# A minibinder on the loops of a 2,4-D oxygenase subunit

The surface this binder covers is mostly loops, with a short strand and the side of a helix close by. It belongs to the small subunit of 2,4-D oxygenase from Alphaproteobacteria, and it offers a mix of hydrophobic side chains, charges and backbone groups. All structures and outcomes here come from model predictions, and none has been measured in an experiment.

The target sequence is: MGAATGISEAPADPVARALASDLLFQEADALDSQDWTGWLALYREDARFWMPAWLDEYRNTSNPDTEVSLIYHEMRWELEERVHRLGSRKSVTTLPLPRTLHMIGGSRVTAHSENRLDVRSHATVHVYDPRTFDHHVAAVRYSHSFVREDAGPWLIASKTIILINDRMPSVVDFYTV

The 63-residue starting binder is: MRRRYRAGDVDSIPSSVLTEERAEAAAEQFVVVLRRLGVFTEEEIAEDAEEYARLLQRKLERQ

This is the structural model for those sequences.
């Protein structure tokens, strides 16, 4: 371990960086296209999906086993249920879902090997509600772990979303962050 | 039925690690989290907190 953590690491392998950028775009594009089937297909069956909550001005919750999370799932089928619930909410409103644009502002590969890629990234998620004409931005920091088996596709093994906004103008869900 | 949007179904603690102490703490924390988010009325928070507490109790009873 070297000195203090300022600018402490050389940039990762250019190939790994390009791969990370492409994987992040694939997820963002699936969400922004409301391609839920395509989005779920990016995840492993045992993928973890976690968005901690804010407790106060200083602290996120940090242990999903003992503290509340805004979203915490240990398996992809739980994400599948969330997608299903999103569809069934329309029975009352009949109005379209908010539209999103995930702007990935930068990323860093924090670890990689032949079959694993850990990536930290920052994003602004622009959310437009066609029912009210309101627009807001969720600012997020992501941590992703991607894995592959042999020559298979890279899949998300875990995603953590640190939502910077501790107050929101509308409901938060998997696709608006 | 009232029209409400829940904040991504603020999740409960997994059944495998839930205890009475953790359930009580989580129920208190749930109210704090929802109030901070600012998207719900106090009535909505109270109703959702009651349902969350019942969910946690059902999980405890199944252990």
């Amino acid at each position: 371990m070297g000195a203090a953590t300022g600018i402490s690491e050389a940039p990762a392998d250019p190939v790994a960086r390009a791969l990370a950028s492409d994987l992040l775009f694939q997820e963002a594009d699936a969400l922004d296209s409301q391609d839920w089937t395509g989005w779920l297909a990016l995840y492993r069956e045992d993928a973890r999906f976690w968005m901690p909550a804010w407790l106060d001005e200083y602290r996120n919750t940090s242990n999903p086993d003992t503290e509340v999370s805004l979203i915490y799932h240990e398996m992809r089928w739980e994400l599948e249920e969330r997608v299903h619930r999103l569809g069934s909410r329309k029975s009352v409103t009949t109005l379209p879902l908010p539209r999103t644009l995930h702007m990935i502002g930068g990323s860093r590969v924090t670890a990689h090997s032949e079959n694993r890629l850990d990536v930290r990234s920052h994003a602004t998620v622009h959310v437009y509600d066609p029912r009210t004409f309101d627009h807001h931005v969720a600012a997020v920091r992501y941590s992703h772990s991607f894995v592959r088996e042999d020559a298979g596709p890279w899949l998300i093994a875990s995603k953590t979303i640190i939502l910077i906004n501790d107050r929101m103008p509308s409901v938060v869900d998997f696709y608006t962050v | 039925m009232r029209r409400r949007y829940r904040a991504g179904d603020v999740d409960s603690i997994p059944s495998s690690v839930l205890t009475e102490e953790r359930a009580e703490a989580a129920a208190e924390q749930f109210v704090v989290v929802l109030r901070r988010l600012g998207v719900f009325t106090e009535e909505e928070i109270a109703e959702d907190a009651e349902e969350y507490a019942r969910l946690l109790q059902r999980k405890l009873e199944r252990q």

The binder lays its N-terminal loop, its first helix and the loop that follows against the target. Each step mutates the best design so far and is compared with it. Mutated residues always belong to the binder.

## The first helix and its flanking loops

What happens when R22I replaces a charged side chain with a hydrophobic one? Binder R22, in the first helix, rests against target T66. The calculation shows no real preference, so the starting design stays. Isoleucine touches T66 too, which suggests that this contact does not need a charge, although the binder's N-terminal loop loses two polar links elsewhere.

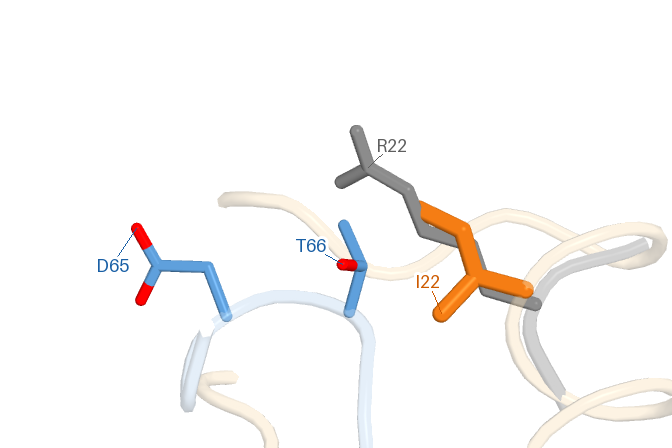
R22I is shown near target D65 and T66, with the old side chain gray, the new one orange and target residues blue. The close-ups each come from a single predicted structure, whose polar contacts are dashed; the description keeps to bonds found in a majority of the models.

How do S16K and V39Q fare together? S16, in the N-terminal loop, has no steady partner, while V39, just past the helix, leans on target M168 and S170. The pair is predicted to bind much more tightly and is carried forward.

The binder shifts, and K16 forms a backbone hydrogen bond with target D65. Q39 hydrogen-bonds to the backbone of target M168, S170 and V171 and lies against P169. An amide suits a loop with available backbone groups, but the credit cannot be divided between the two mutations.

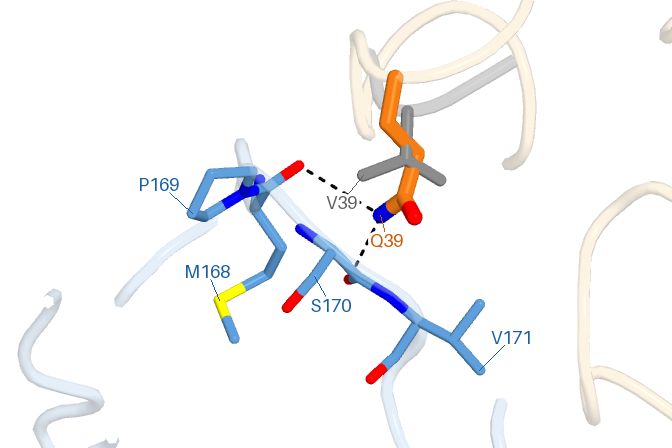
V39Q is shown with target M168, P169, S170 and V171.

What does L37F do at the end of the helix? L37 touches target M168, and their backbones share a hydrogen bond. This variant is less likely to bind, by the model, and leucine stays. Phenylalanine keeps both interactions and also reaches target L70, L163 and V172, but binder Q29 loses a hydrogen bond to target E67. Fitting the ring may disturb the rest of the interface.

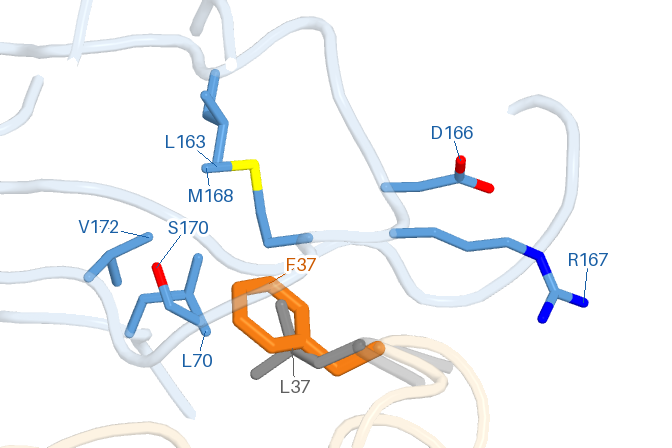
L37F is shown among target L70, L163, D166, R167, M168, S170 and V172.

## The N-terminal loop and its neighbors

How does the loop respond to D9S? At this stage, D9 hydrogen-bonds through its backbone to target R82 and sits near the like charge of target D173. Predicted binding is about the same, and aspartate is retained. Serine removes the repulsion and makes a backbone bond with target V172 in place of the one to R82, perhaps an even trade.

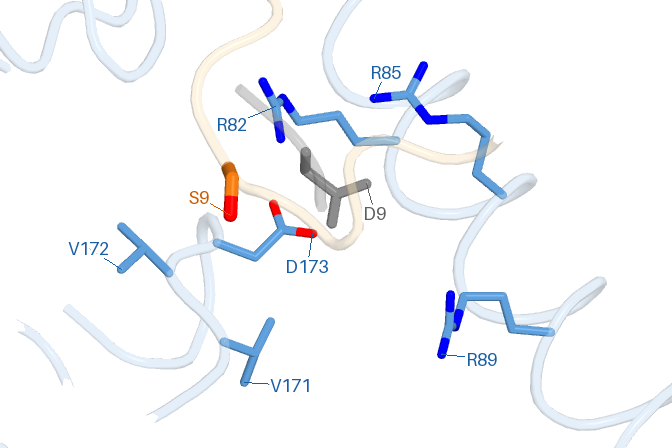
D9S is shown with target R82, R85, R89, V171, V172 and D173.

What comes of adding hydrophobic side chains with D11V and A26I? D11 only grazes target L70, R82 and R85, and A26, in the helix, just reaches target V68. The calculation favors the pair, which becomes the best design so far. I26 now rests on target T66, while V11 lightly brushes target V68, S69 and L70. Better filling beside this stretch is plausible, though neither mutation is tested alone.

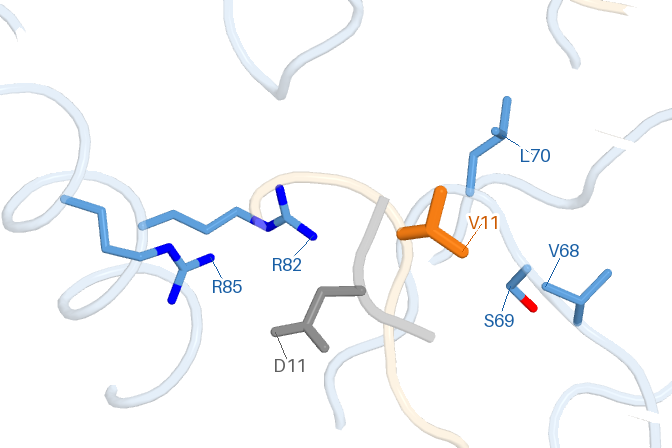
D11V is shown with target V68, S69, L70, R82 and R85.

What is the effect of R4E with L37T? R4 forms a salt bridge with target D129 and lies against target R131, while L37 touches target M168 and bonds to the backbones of D166 and M168. The variant is predicted to bind much more weakly and is dropped.

E4 finds a salt bridge with R131, but T37 loses the backbone bonds and keeps only glancing contact. Binder Q39 also loses its bond to M168. Threonine, short and a poor helix former, may loosen this end, although R4E could contribute.

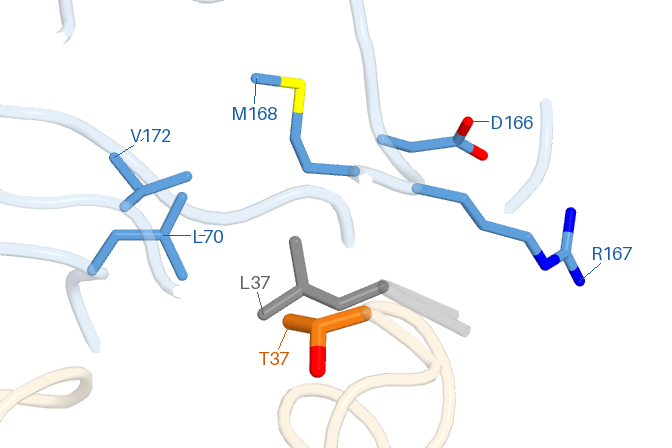
L37T is shown with target L70, D166, R167, M168 and V172.

What does A7V change? A7 sits in the N-terminal loop with no steady target contact. The mutant is predicted to bind better and is kept. Valine has no steady partner either, so direct contacts do not explain the gain. It may bias the loop's shape: binder R6 and D9 now lie against target R85 and R82, respectively, while binder R4 leaves target D129 and R131.

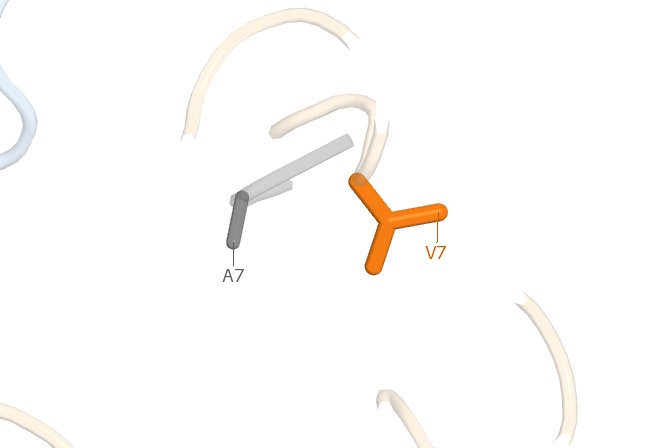
A7V is shown with no target residue close enough to be drawn.

## The helix face and the loops around it

How does the middle of the interface take V33Q? V33, in the helix, sits against target A53. The calculation disfavors the mutation, so valine remains. Glutamine keeps that contact, reaches target V68 and hydrogen-bonds to the backbone of target W54, but binder I26 loses touch with target T66. A longer, polar side chain may fit this largely hydrophobic spot less comfortably.

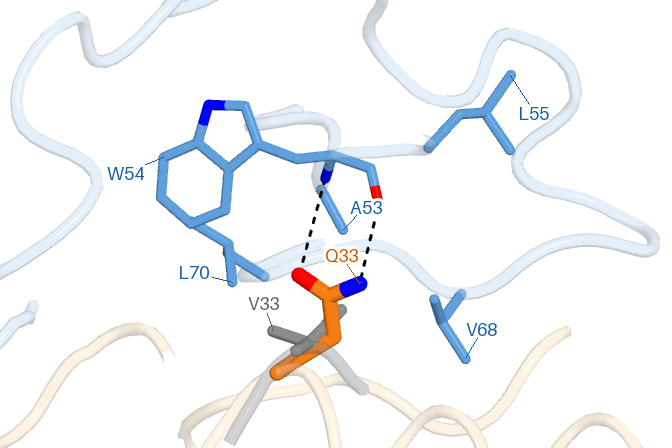
V33Q is shown with target A53, W54, L55, V68 and L70.

What follows from combining S15F and L37I? S15 hydrogen-bonds to target E74, and L37 holds target M168 through both side chain and backbone. Together they are predicted to bind worse, and neither is kept. F15 rests on target D65 and E67, trading a hydrogen bond for a ring beside two acids. I37 keeps the backbone bond but loses the packing against M168. Either loss could matter.

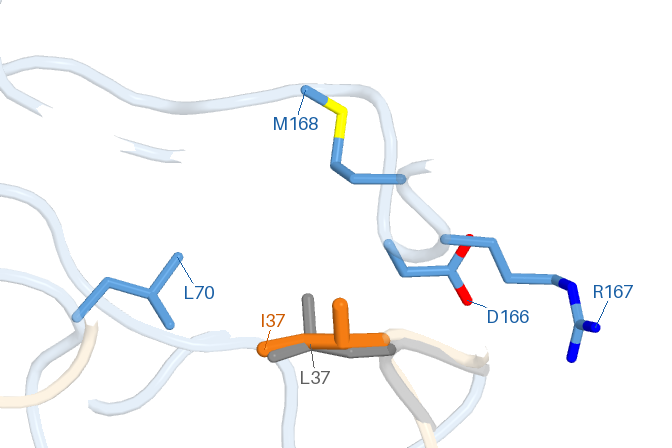
L37I is shown with target L70, D166, R167 and M168.

What happens with Q29H and R36K, both in the helix? Q29 touches target L55, E67 and V68, hydrogen-bonding to E67 and the V68 backbone. R36 lies along target W54 and D56 and forms a salt bridge with D166. By the model, this variant is far less likely to bind, and it is set aside.

The model cannot place it reliably, so its contacts are unknown. Lysine keeps the charge but lacks arginine's broad hydrogen-bonding tip, and histidine is more rigid than glutamine. Either difference might be responsible.

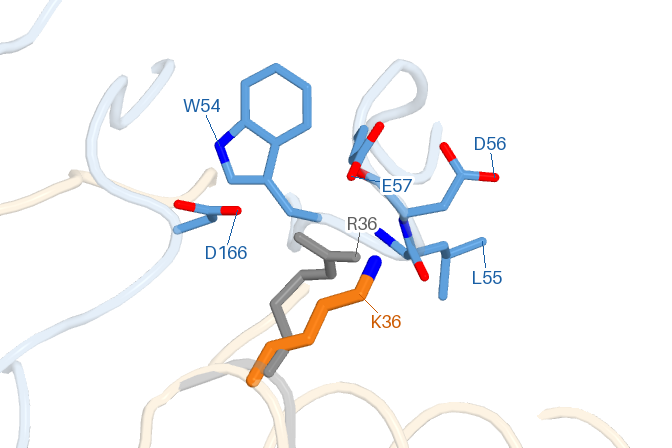
R36K is shown with target W54, L55, D56, E57 and D166, with the variant laid onto the earlier design's pose.

What if R36A and L37R move the arginine along by one position? R36 supplies the salt bridge to target D166, and L37 the contact with target M168. Predicted binding is much weaker, and both original residues stay. A36 hardly reaches the target. R37 touches D166 and bonds to its backbone, but makes no salt bridge and lets go of M168. The two positions appear to have separate jobs.

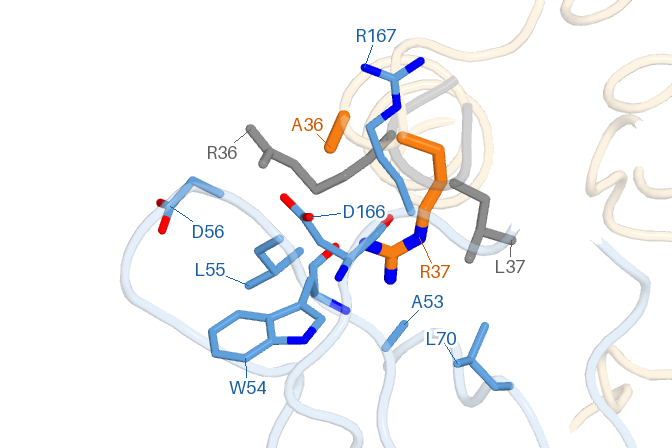
R36A and L37R are shown with target A53, W54, L55, D56, L70, D166 and R167.

How does D9G fare alongside L37I? D9 now touches target R82, bonds to it through the backbone and forms a salt bridge with target R85, while L37 rests on target M168. The calculation strongly disfavors the pair, which is discarded.

G9 and I37 keep only their backbone bonds, and glycine may also make the loop floppier. The earlier, neutral D9S was made when D9 had no salt bridge to lose, so it cannot tell us which mutation costs more here.

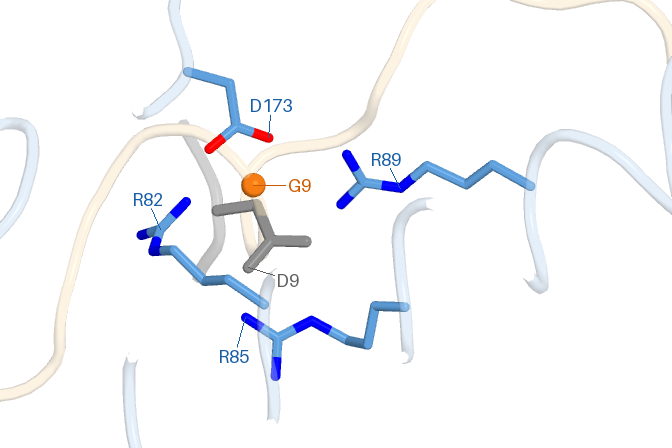
D9G is shown with target R82, R85, R89 and D173.

## Around the end of the helix

What does G38F do in the turn after the helix? G38 makes only faint contact with target R167. The mutant is predicted to bind more weakly, so glycine stays. The ring spreads over target M168, P169, S170 and V172, but binder Y5 loses target V171. Glycine often allows backbone angles at helix ends that other residues find costly, which may outweigh the added contact.

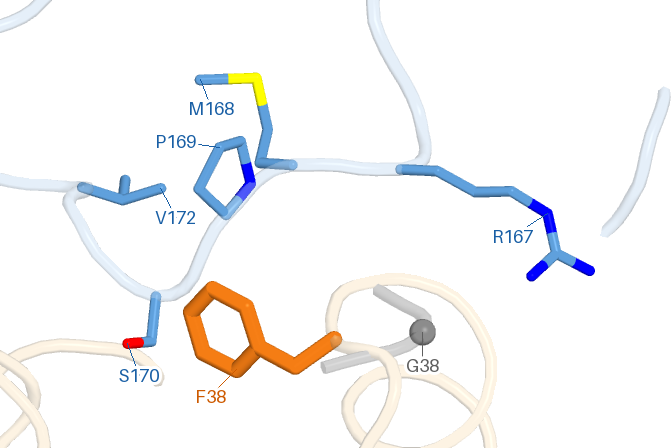
G38F is shown with target R167, M168, P169, S170 and V172.

What is the result of R22I with Q39N? R22 touches target T66, and Q39 hydrogen-bonds to the backbone of target M168, S170 and V171. The model rates this variant less likely to bind, and it goes no further.

The binder adopts a different pose, with I22 lacking a steady partner and the N39 backbone bonding to target R131. Since R22I alone was neutral in the starting design, suspicion falls on asparagine, which may be too short to make glutamine's bonds.

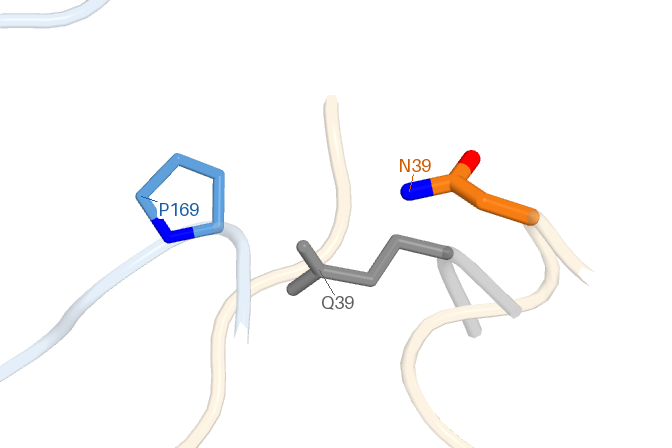
Q39N is shown with target P169, with the old binder laid onto the new pose.

What does the single mutation R36Y do? R36 lies against target W54 and D56 and pairs its charge with target D166. The variant is predicted to bind far worse and is not kept. Tyrosine touches all three, adds target E57 and hydrogen-bonds to D166, yet it cannot form a salt bridge. Beside three acidic residues, a neutral ring seems a poor substitute for arginine.

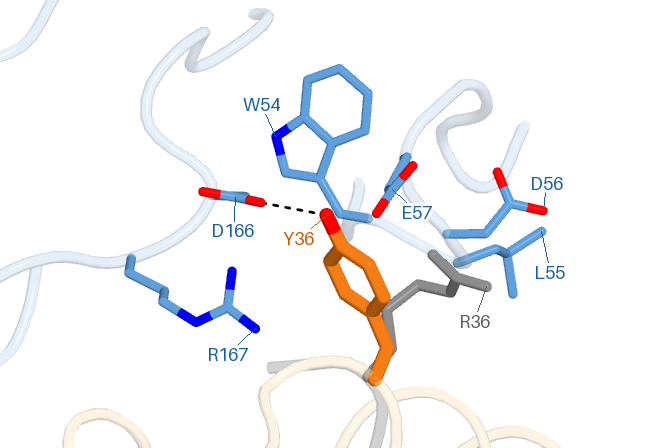
R36Y is shown with target W54, L55, D56, E57, D166 and R167, with the old binder laid onto the new pose.

How do G8A and R36H compare? G8 skims target R82, while R36 holds its place among target W54, D56 and D166. This pair is heavily disfavored by the calculation and is dropped. A8 has no steady contact. H36 hydrogen-bonds to D166 but loses W54 and the salt bridge. Histidine is mostly uncharged at neutral pH, so this fits the tyrosine result, though G8A may share the blame.

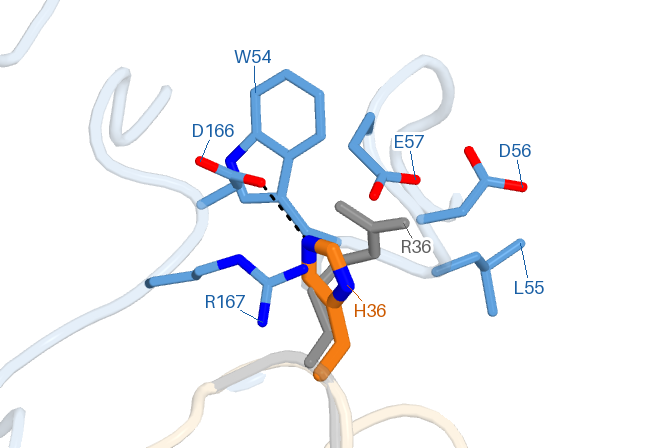
R36H is shown with target W54, L55, D56, E57, D166 and R167.

## Along the target's strand and adjoining loops

What happens when S12D and R22E add negative charge? S12 makes backbone hydrogen bonds with target S69 and L70, touches I71 and Y72, and bonds to the Y72 backbone. R22 rests on target T66. Predicted binding is weaker, so neither mutation stays.

The binder shifts, D12 keeps only S69 and I71, and E22 has no steady partner. Aspartate may fit the strand less neatly than serine, and target D65 and E67 may also repel the added charge.

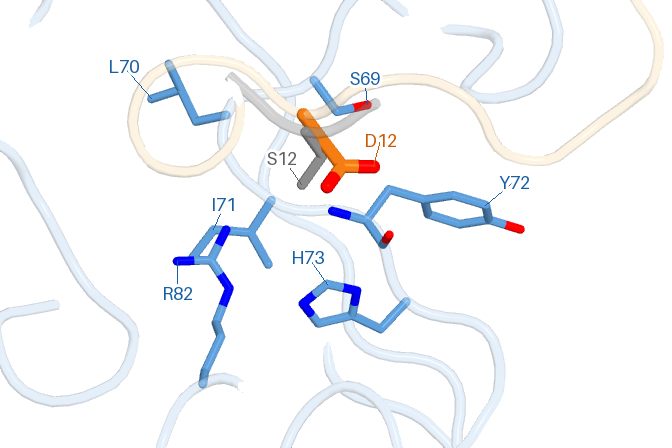
S12D is shown with target S69, L70, I71, Y72, H73 and R82.

How does the interface respond to R6I and Q29L? R6 lies against target R85 despite their like charges, and Q29 combines packing with hydrogen bonds to target E67 and V68. The variant is much less likely to bind, by the model, and is left behind.

I6 keeps the R85 contact without the repulsion. L29 touches target L55 and V68 but cannot make glutamine's hydrogen bonds. Their loss is the likelier cause, although the pairing leaves that unproven.

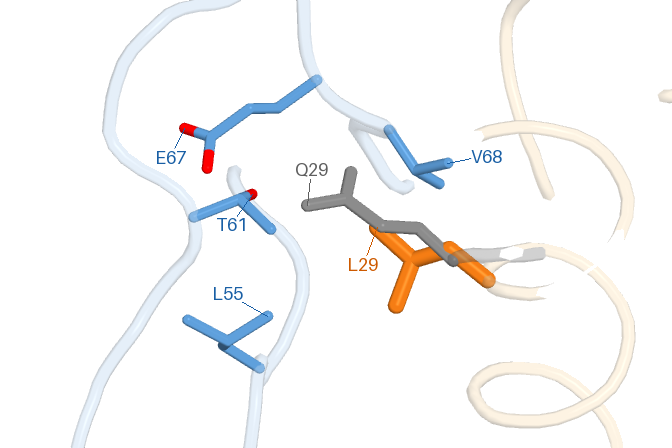
Q29L is shown with target L55, T61, E67 and V68.

What do I26L and Q39V do together? I26 touches target T66 and V68, while Q39 bonds to the backbone of target M168, S170 and V171. The pair is predicted to bind worse and is not adopted. L26 trades T66 for E67, and V39 touches M168 and S170 without those hydrogen bonds. This agrees with a role for glutamine, without isolating it.

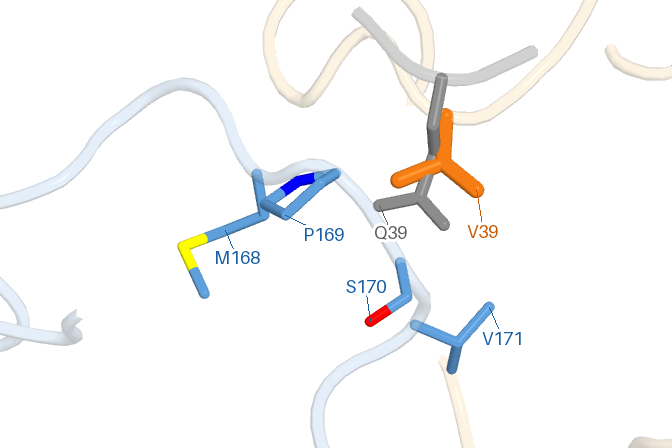
Q39V is shown with target M168, P169, S170 and V171.

## The whole interface

The best design overall carries A7V, D11V, S16K, A26I and V39Q. It is predicted to bind far better than the starting design, and the model is confident in its interface. In this complex, binder K16 forms a salt bridge with target E74.

Its sequence is: MRRRYRVGDVVSIPSKVLTEERAEAIAEQFVVVLRRLGQFTEEEIAEDAEEYARLLQRKLERQ

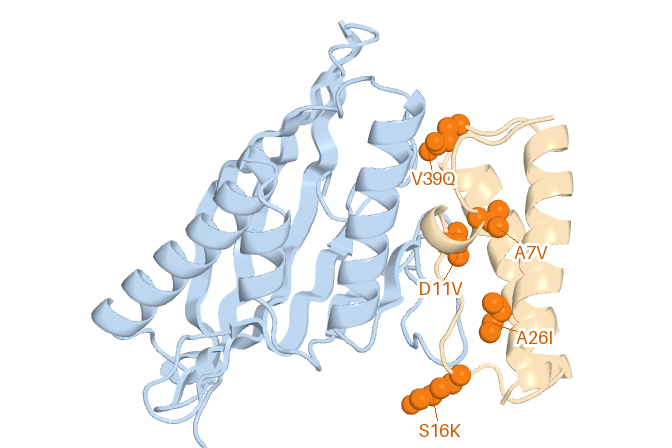
The final complex is shown with the target pale blue, the binder pale orange and the side chains that differ from the start as orange spheres.

## What this target wants

On the binder's helix, the predictions favor arginine at 36, facing target W54, D56 and D166. They also favor compact valine at 33 against target A53, leucine at 37 against target M168, and glycine in the turn at 38. Each has support from a single mutation.

Paired mutations point, less firmly, to glutamine at binder positions 29 and 39, where a long amide can reach the target's loop backbone, and to isoleucine at 26 beside target T66 and V68. In the binder's N-terminal loop, the favored design has valine at 7 and 11, aspartate at 9 near target R85, a small serine at 12 along the strand, and S15 and K16 facing target E74.

The predictions argue against replacing R36, giving up the two glutamines' hydrogen bonds, adding acids at 12 and 22 together, or putting phenylalanine at 37 or 38. At positions 33, 37 and 38, larger side chains touch more of the target yet are disfavored, so the predictions favor a suitable shape and chemistry over extra contact.